Side-chain changes in a minibinder against a Bacteroidota phosphoesterase

Target phosphoesterase sequence: MKKIGLLSDTHNWWDEKFAKYFSDCDEIWHAGDIGSMELALKFEALGKPFRAVYGNIDDSRVRAAYPETLRFTLEGVDVFMIHIGGSPGRYERKVQSILLMNPPKLFITGHSHILKVIFDKKINGLFINPGAAGKYGIHKVRTLLKFNLSEGNISDLDVIELHDES

Starting minibinder, 81 residues: SGLKDNGEYDPRLVRKFLRQVKGRVRQAREMAKESPEEAAEFLEVVKEAARELFPELSPEFIEKIFDEAIAEVDAELAAAQ

In silico complex, binder last:
């Protein structure tokens, strides 16, 4: 079993709560728009496997360090991650053929800043957008996700809402 | 012309392709329980995707593999009943 911490769209905003909430995770995954190589290095410094894709705002340093897409199997779960992938019913053209012919069990996107966790019958798989973890845009709620992978299954998904301290 | 006549496909590619197609056929058979028409449309869309992702495979070979996958999946489902 592996416990996964997932976030996206940090936009160069570091929050010490990322380290706190992910402290019991086996891996940390970032669905893009990291914001800077310096912020990516903060995740790397946590001493856990860090899987990331770059997003549309990421500069050449981040794009040199991380790929546009990731496809991998962990704990029997086939995972596909891309920052701009669309959503169920409106998948981006560049991923449509892959999702139809070789669908993953877990498809992860970012970009929209809209938290969504939904099973998509057309790909026979779980779609996740973790929302935005950083302070950017008009959305008032920042989110992180945690979930377990074990024996080909995704379970115990937890949505963590981040609130500003006052 | 058949596979032998026009060149040999990598057997690893063929096994991967057949496995992927069988997965899509199984999904179509599950969809067909509620809508046979939607399941048929789904398989046609999957064929289009296969042509795009595997340009090295001839259209005739793709059709052959889909026919084989359908026959194999249907045999497997019949044996399980």
């Amino acid at each position: 079993m592996k416990k996964i911490g997932l976030l996206s769209d940090t936009h160069n905003w570091w929050d010490e709560k990322f380290a706190k909430y992910f402290s019991d995770c086996d891996e940390i995954w970032h669905a893009g728009d990291i914001g800077s190589m310096e912020l990516a290095l903060k995740f790397e410094a946590l001493g856990k496997p860090f899987r990331a894709v770059y997003g549309n705002i990421d500069d050449s340093r981040v794009r040199a360090a991380y790929p546009e897409t990731l496809r991998f199997t962990l704990e029997g779960v086939d995972v596909f991650m891309i920052h701009i992938g669309g959503s169920p019913g409106r998948y981006e053209r560049k991923v449509q053929s892959i999702l139809l012919m070789n669908p993953p069990k877990l498809f992860i996107t970012g970009h929209s800043h809209i938290l969504k966790v939904i099973f998509d019958k057309k790909i026979n798989g779980l779609f996740i957008n973790p929302g935005a973890a950083g302070k950017y845009g008009i959305h008032k709620v920042r989110t992180l996700l945690k979930f377990n992978l074990s024996e080909g299954n995704i379970s115990d998904l937890d949505v963590i809402e981040l609130h500003d301290e006052s | 012309s058949g596979l032998k006549d026009n060149g040999e496909y990598d057997p690893r590619l063929v096994r991967k392709f057949l496995r992927q197609v069988k997965g899509r056929v199984r999904q179509a058979r599950e969809m067909a329980k509620e809508s046979p028409e939607e399941a048929a449309e789904f398989l046609e869309v999957v064929k289009e995707a296969a042509r795009e992702l595997f340009p090295e495979l001839s259209p005739e070979f793709i059709e052959k593999i889909f026919d084989e996958a359908i026959a194999e999946v249907d045999a497997e489902l019949a044996a399980a009943q």

The site centres on a target helix carrying S97, I98, L100 and M101, with N102, P103, K121 and K122 in nearby loops. The binder faces it with helices 1 and 2. All structures and binding outcomes here are computed, and none has been checked by experiment. Each trial starts from the best design so far and is compared with it; only improvements are carried forward.

Problem: Should F17E be expected to gain binding?

Solution: No, it is predicted to lose binding. F17, on binder helix 1, rests against target M101, whereas the glutamate variant cannot be placed reliably. A charge probably suits that oily neighbour poorly.

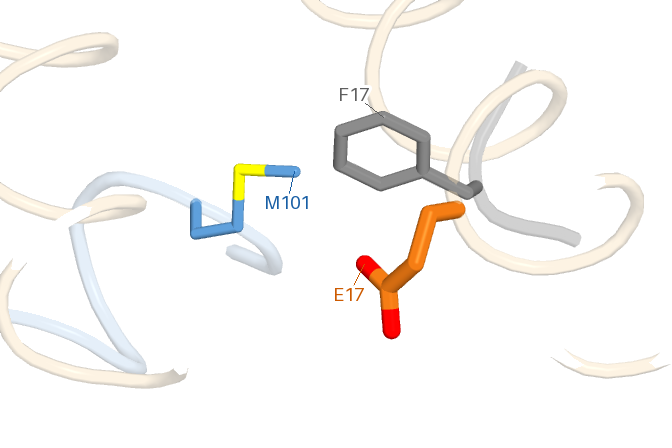
F17E beside target M101, with the old side chain gray, the new one orange and the target blue. In every panel, a dashed line is a polar contact in that particular model; a bond that most other predictions lack is treated as absent in the text.

Problem: Is the F54Y variant predicted to be the better binder?

Solution: Yes, and the change is kept. Either ring in this binder loop only grazes target M101, so the local contacts do not explain the gain. Elsewhere, binder E52 picks up a salt bridge to target R93, which may contribute.

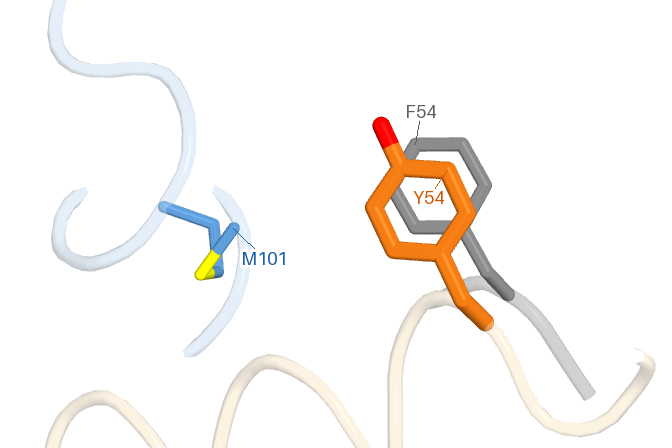
F54Y with target M101.

Problem: What is the modelled binding outcome of Q27V?

Solution: An improvement, which is carried forward. This helix 1 position trades a hydrogen bond to the backbone of target K121 for packing against K122, whose long hydrocarbon stem plausibly suits valine. Binder Q20 also switches from packing against target N102 to hydrogen bonding with it.

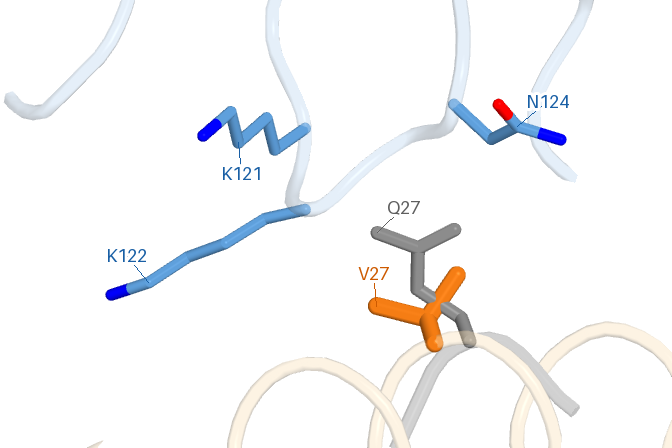
Q27V with target K121, K122 and N124.

Problem: Is the V46L variant computed to bind more tightly than the best design so far?

Solution: No, predicted binding is essentially unchanged, so V46 stays. Leucine reaches from helix 2 to press on target L100 and M101, which valine only brushes. Binder Q20 and F66 gain contact with target M101, but binder F17 and V45 lose their packing and Q20 its bond to target N102. These shifts may cancel out.

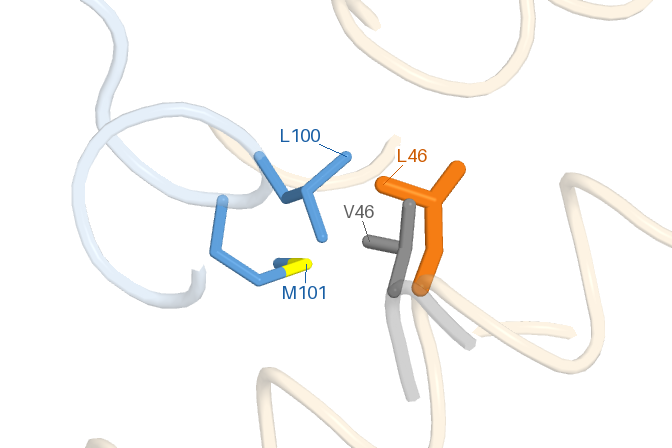
V46L with target L100 and M101.

Problem: True or false: V21A is expected to cost some binding.

Solution: False; predicted binding improves, and A21 is kept. Both residues on helix 1 hardly reach target M101. The smaller one may let its neighbours settle, since binder Q20, V46 and F66 now pack against target N102, L100 and M101, respectively.

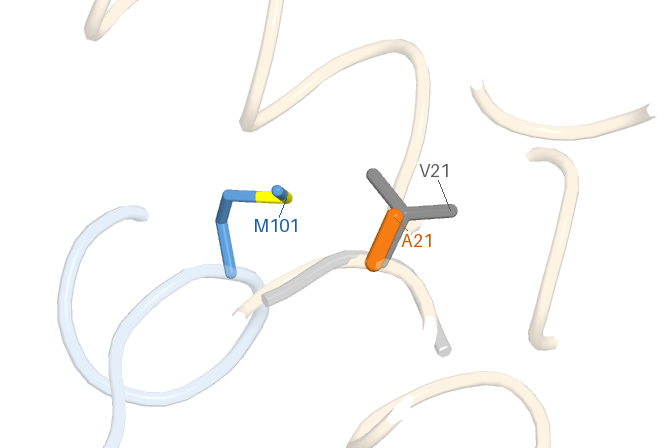
V21A with target M101.

Problem: Should R24V with A50K be considered a predicted gain in binding?

Solution: No, the predicted loss is large, and no dependable complex emerges. R24, on helix 1, hydrogen bonds to the target backbone at L100 and K122 and lies against M101 and P103. A50, on helix 2, sits against target M101. Valine's side chain cannot make those bonds, and lysine may crowd the methionine; either could be responsible.

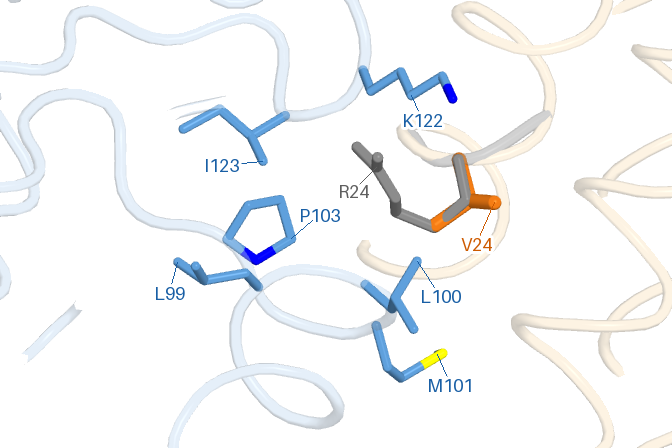
R24V overlaid on the earlier pose, with target residues including L100, M101, P103 and K122.

Problem: Is E52K predicted to make a better binder?

Solution: No, a far worse one, with no trustworthy placement. E52, on helix 2, hydrogen bonds to target S97. Lysine cannot accept a hydrogen bond, and nearby target R93 may repel it.

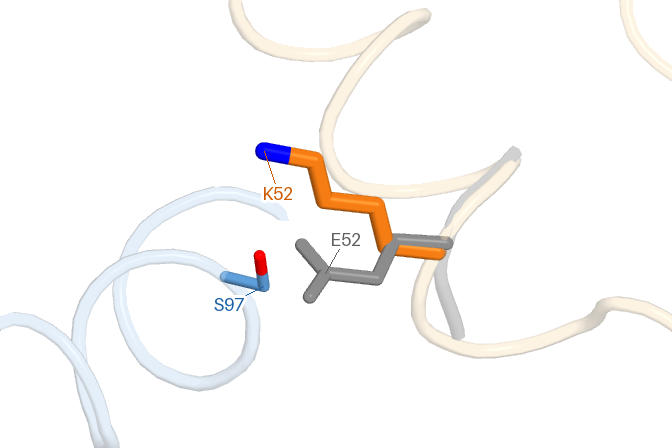
E52K with target S97.

Problem: What does L53F do to predicted binding?

Solution: It reduces it sharply. L53, on helix 2, nestles against target S97, I98 and M101; phenylalanine exchanges S97 for N102. Binder Q20 loses its hold on target N102, and binder R24 its packing on target M101. The ring seems to disturb more than a regained salt bridge from binder E52 to target R93 can offset.

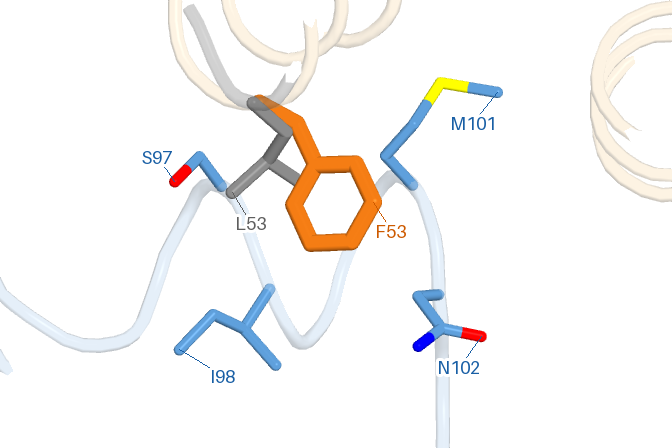
L53F with target S97, I98, M101 and N102.

Problem: Is the L53A variant expected to bind more tightly?

Solution: No; modelled binding is much weaker, and the binder's position is uncertain. Alanine is probably too short to fill leucine's place against target S97, I98 and M101.

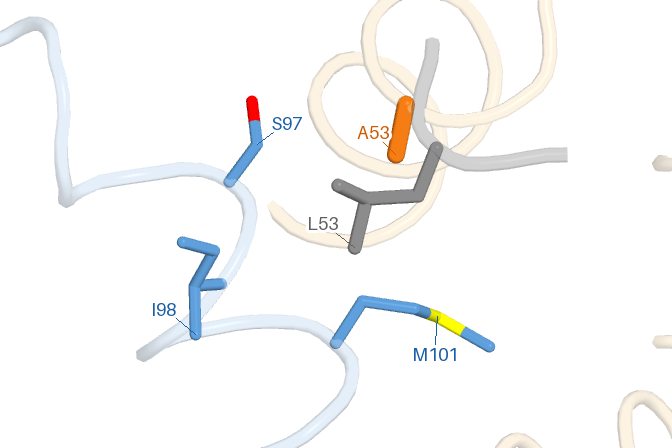
L53A with target S97, I98 and M101.

Problem: True or false: Q20F would lower predicted binding.

Solution: True, and by a lot. Binder Q20 both touches and hydrogen bonds to target N102. Phenylalanine is bulkier and lacks the amide, which may explain why no convincing complex forms.

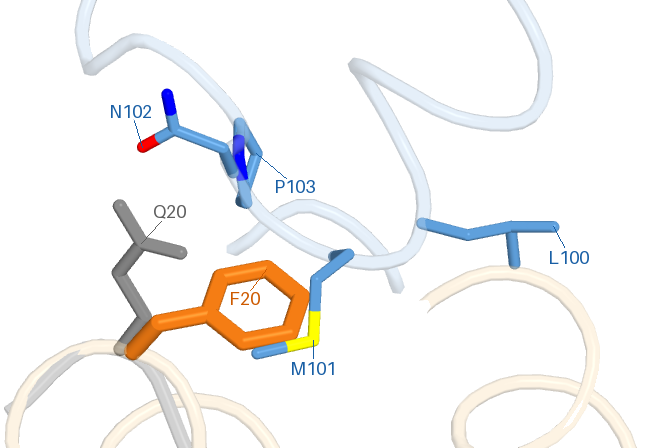
Q20F overlaid on the earlier pose, with target L100, M101, N102 and P103.

Problem: Should A49Y be expected to gain binding?

Solution: No, it is predicted to lose heavily. A49, on helix 2, tucks against target S97 and L100, probably leaving no room for a ring. The variant finds no reliable fit.

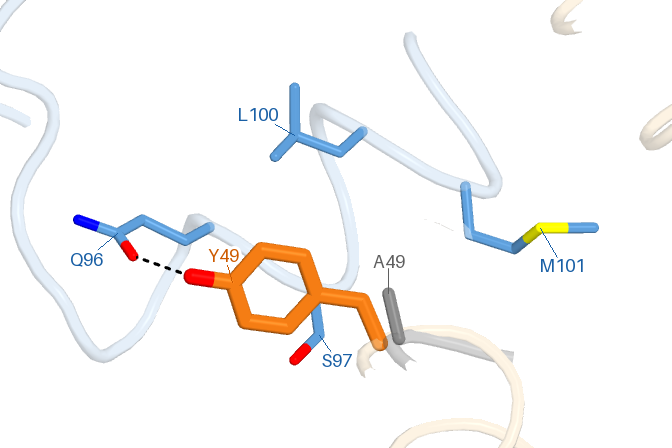
A49Y with target Q96, S97, L100 and M101.

Problem: Is the K64R variant predicted to be the better binder?

Solution: No, it is comparable, so K64 stays. This helix 3 change preserves the charge, and neither residue makes lasting contact with the target.

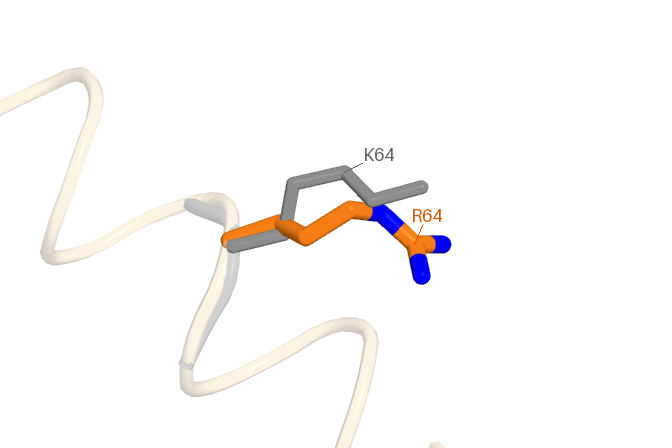
K64R, with no target residue close enough to draw.

Problem: What is the computed outcome of R24F with L53K?

Solution: A large reduction in predicted binding, without a credible bound arrangement. Phenylalanine cannot supply arginine's bonds to the target backbone, while lysine brings charge to where leucine meets target I98 and M101. Their separate effects are unknown.

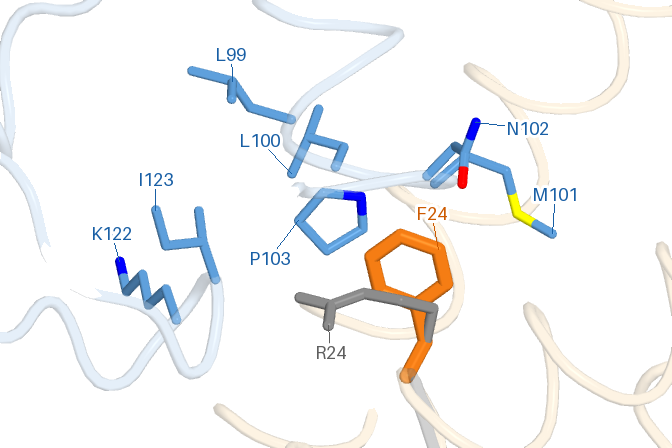
R24F overlaid on the earlier pose, with target residues including L100, M101, P103 and K122.

Problem: Does A21W with E52T give tighter modelled binding?

Solution: No; it is predicted to be far weaker. The binder sits differently, and neither new residue keeps steady contact with the target. Binder E52's bond to target S97 is gone, as is binder A21's light touch on target M101. Tryptophan's bulk, the missing carboxylate or both may be the cause.

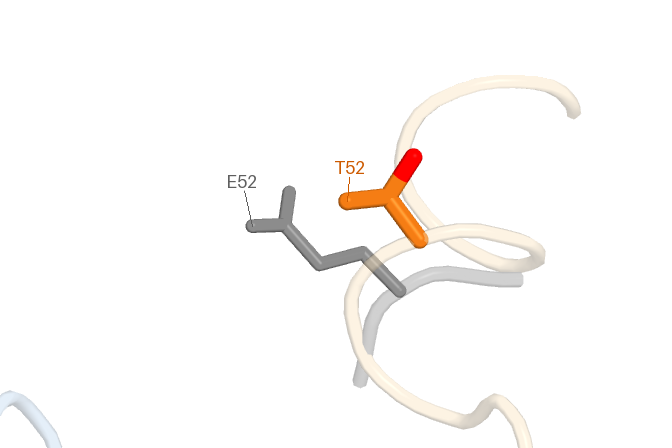
E52T, with the old binder overlaid on the new pose and no target residue close enough to draw.

Problem: True or false: A21V with F42R is expected to cost binding.

Solution: True, the predicted loss is severe and the placement unreliable. A21V undoes an earlier gain near target M101. F42R puts a charge on helix 2 where phenylalanine skims target L100 and K122, and that lysine may repel it. The trial cannot divide the blame.

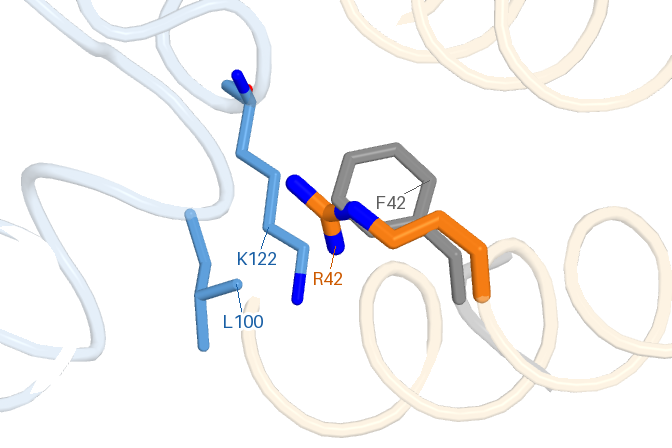
F42R overlaid on the earlier pose, with target L100 and K122.

Problem: Should F17V with V45Q be considered a predicted gain in binding?

Solution: Yes, and both changes are kept. Binder V17 only brushes target M101, where F17 packs, while Q45 on helix 2 retains valine's contact with target L100. Binder F42 now packs against target L100, and binder Y54 against target M101. This repacking may explain the gain, though neither change can be credited alone.

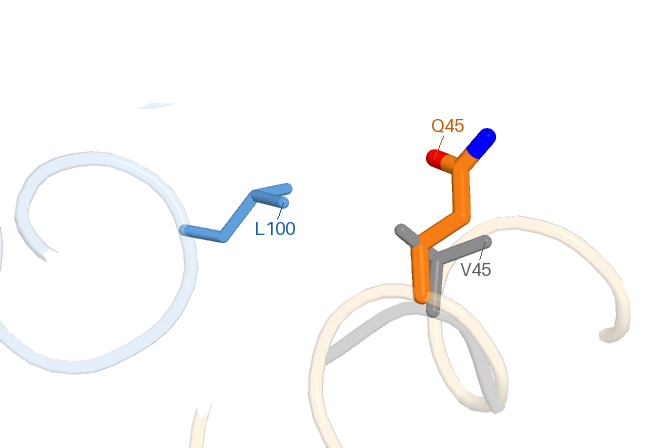
V45Q with target L100.

Problem: Is V46A with A49L predicted to make a better binder?

Solution: No, a much worse one, with no well-defined complex. Shrinking binder V46 may leave a gap over target L100 and M101, while enlarging binder A49 may crowd target S97 and L100. Either or both could matter.

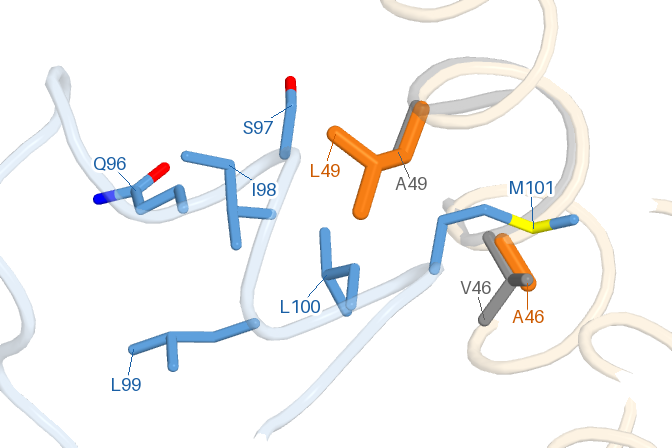
V46A and A49L overlaid on the earlier pose, with target Q96 through M101.

The best design overall carries F17V, V21A, Q27V, V45Q and F54Y. It is predicted to bind far better than the start, with a confidently modelled interface.

Its sequence: SGLKDNGEYDPRLVRKVLRQAKGRVRVAREMAKESPEEAAEFLEQVKEAARELYPELSPEFIEKIFDEAIAEVDAELAAAQ

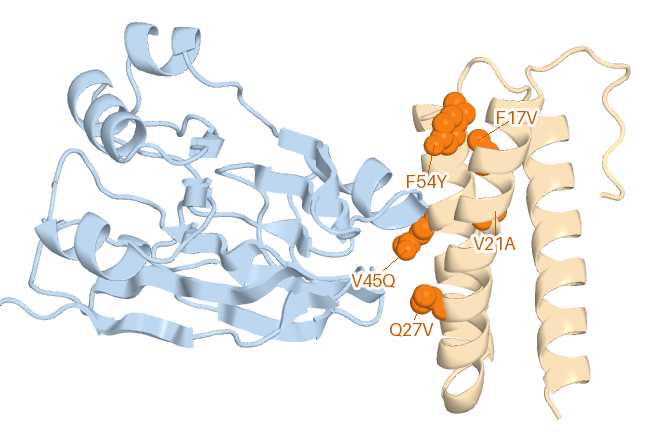
The final complex, with the target pale blue, the binder pale orange and side chains that differ from the start as orange spheres.

The predictions favor a closely fitted, mostly nonpolar surface around target L100 and M101. Binder F42, Q45, V46 and A49 cover the leucine, while binder R24, V46, A50, L53, Y54 and F66 surround the methionine. Size matters here: the models prefer alanine at binder positions 21 and 49 and leucine at 53, while 46 accepts valine or leucine.

Around that core, they favor polar partners: binder Q20 for target N102, binder R24 for the backbone of target K122, and binder E52 for target S97 and R93. Valine at binder position 27 adds packing against target K122.

They disfavor a negative charge at binder position 17, a positive one at 52, aromatic rings at 20, 49 or 53, and trimming 53 to alanine. Replacing binder R24, putting tryptophan at 21, shrinking 46 or adding positive charge at 42 or 50 also looks risky, although that evidence comes only from paired changes.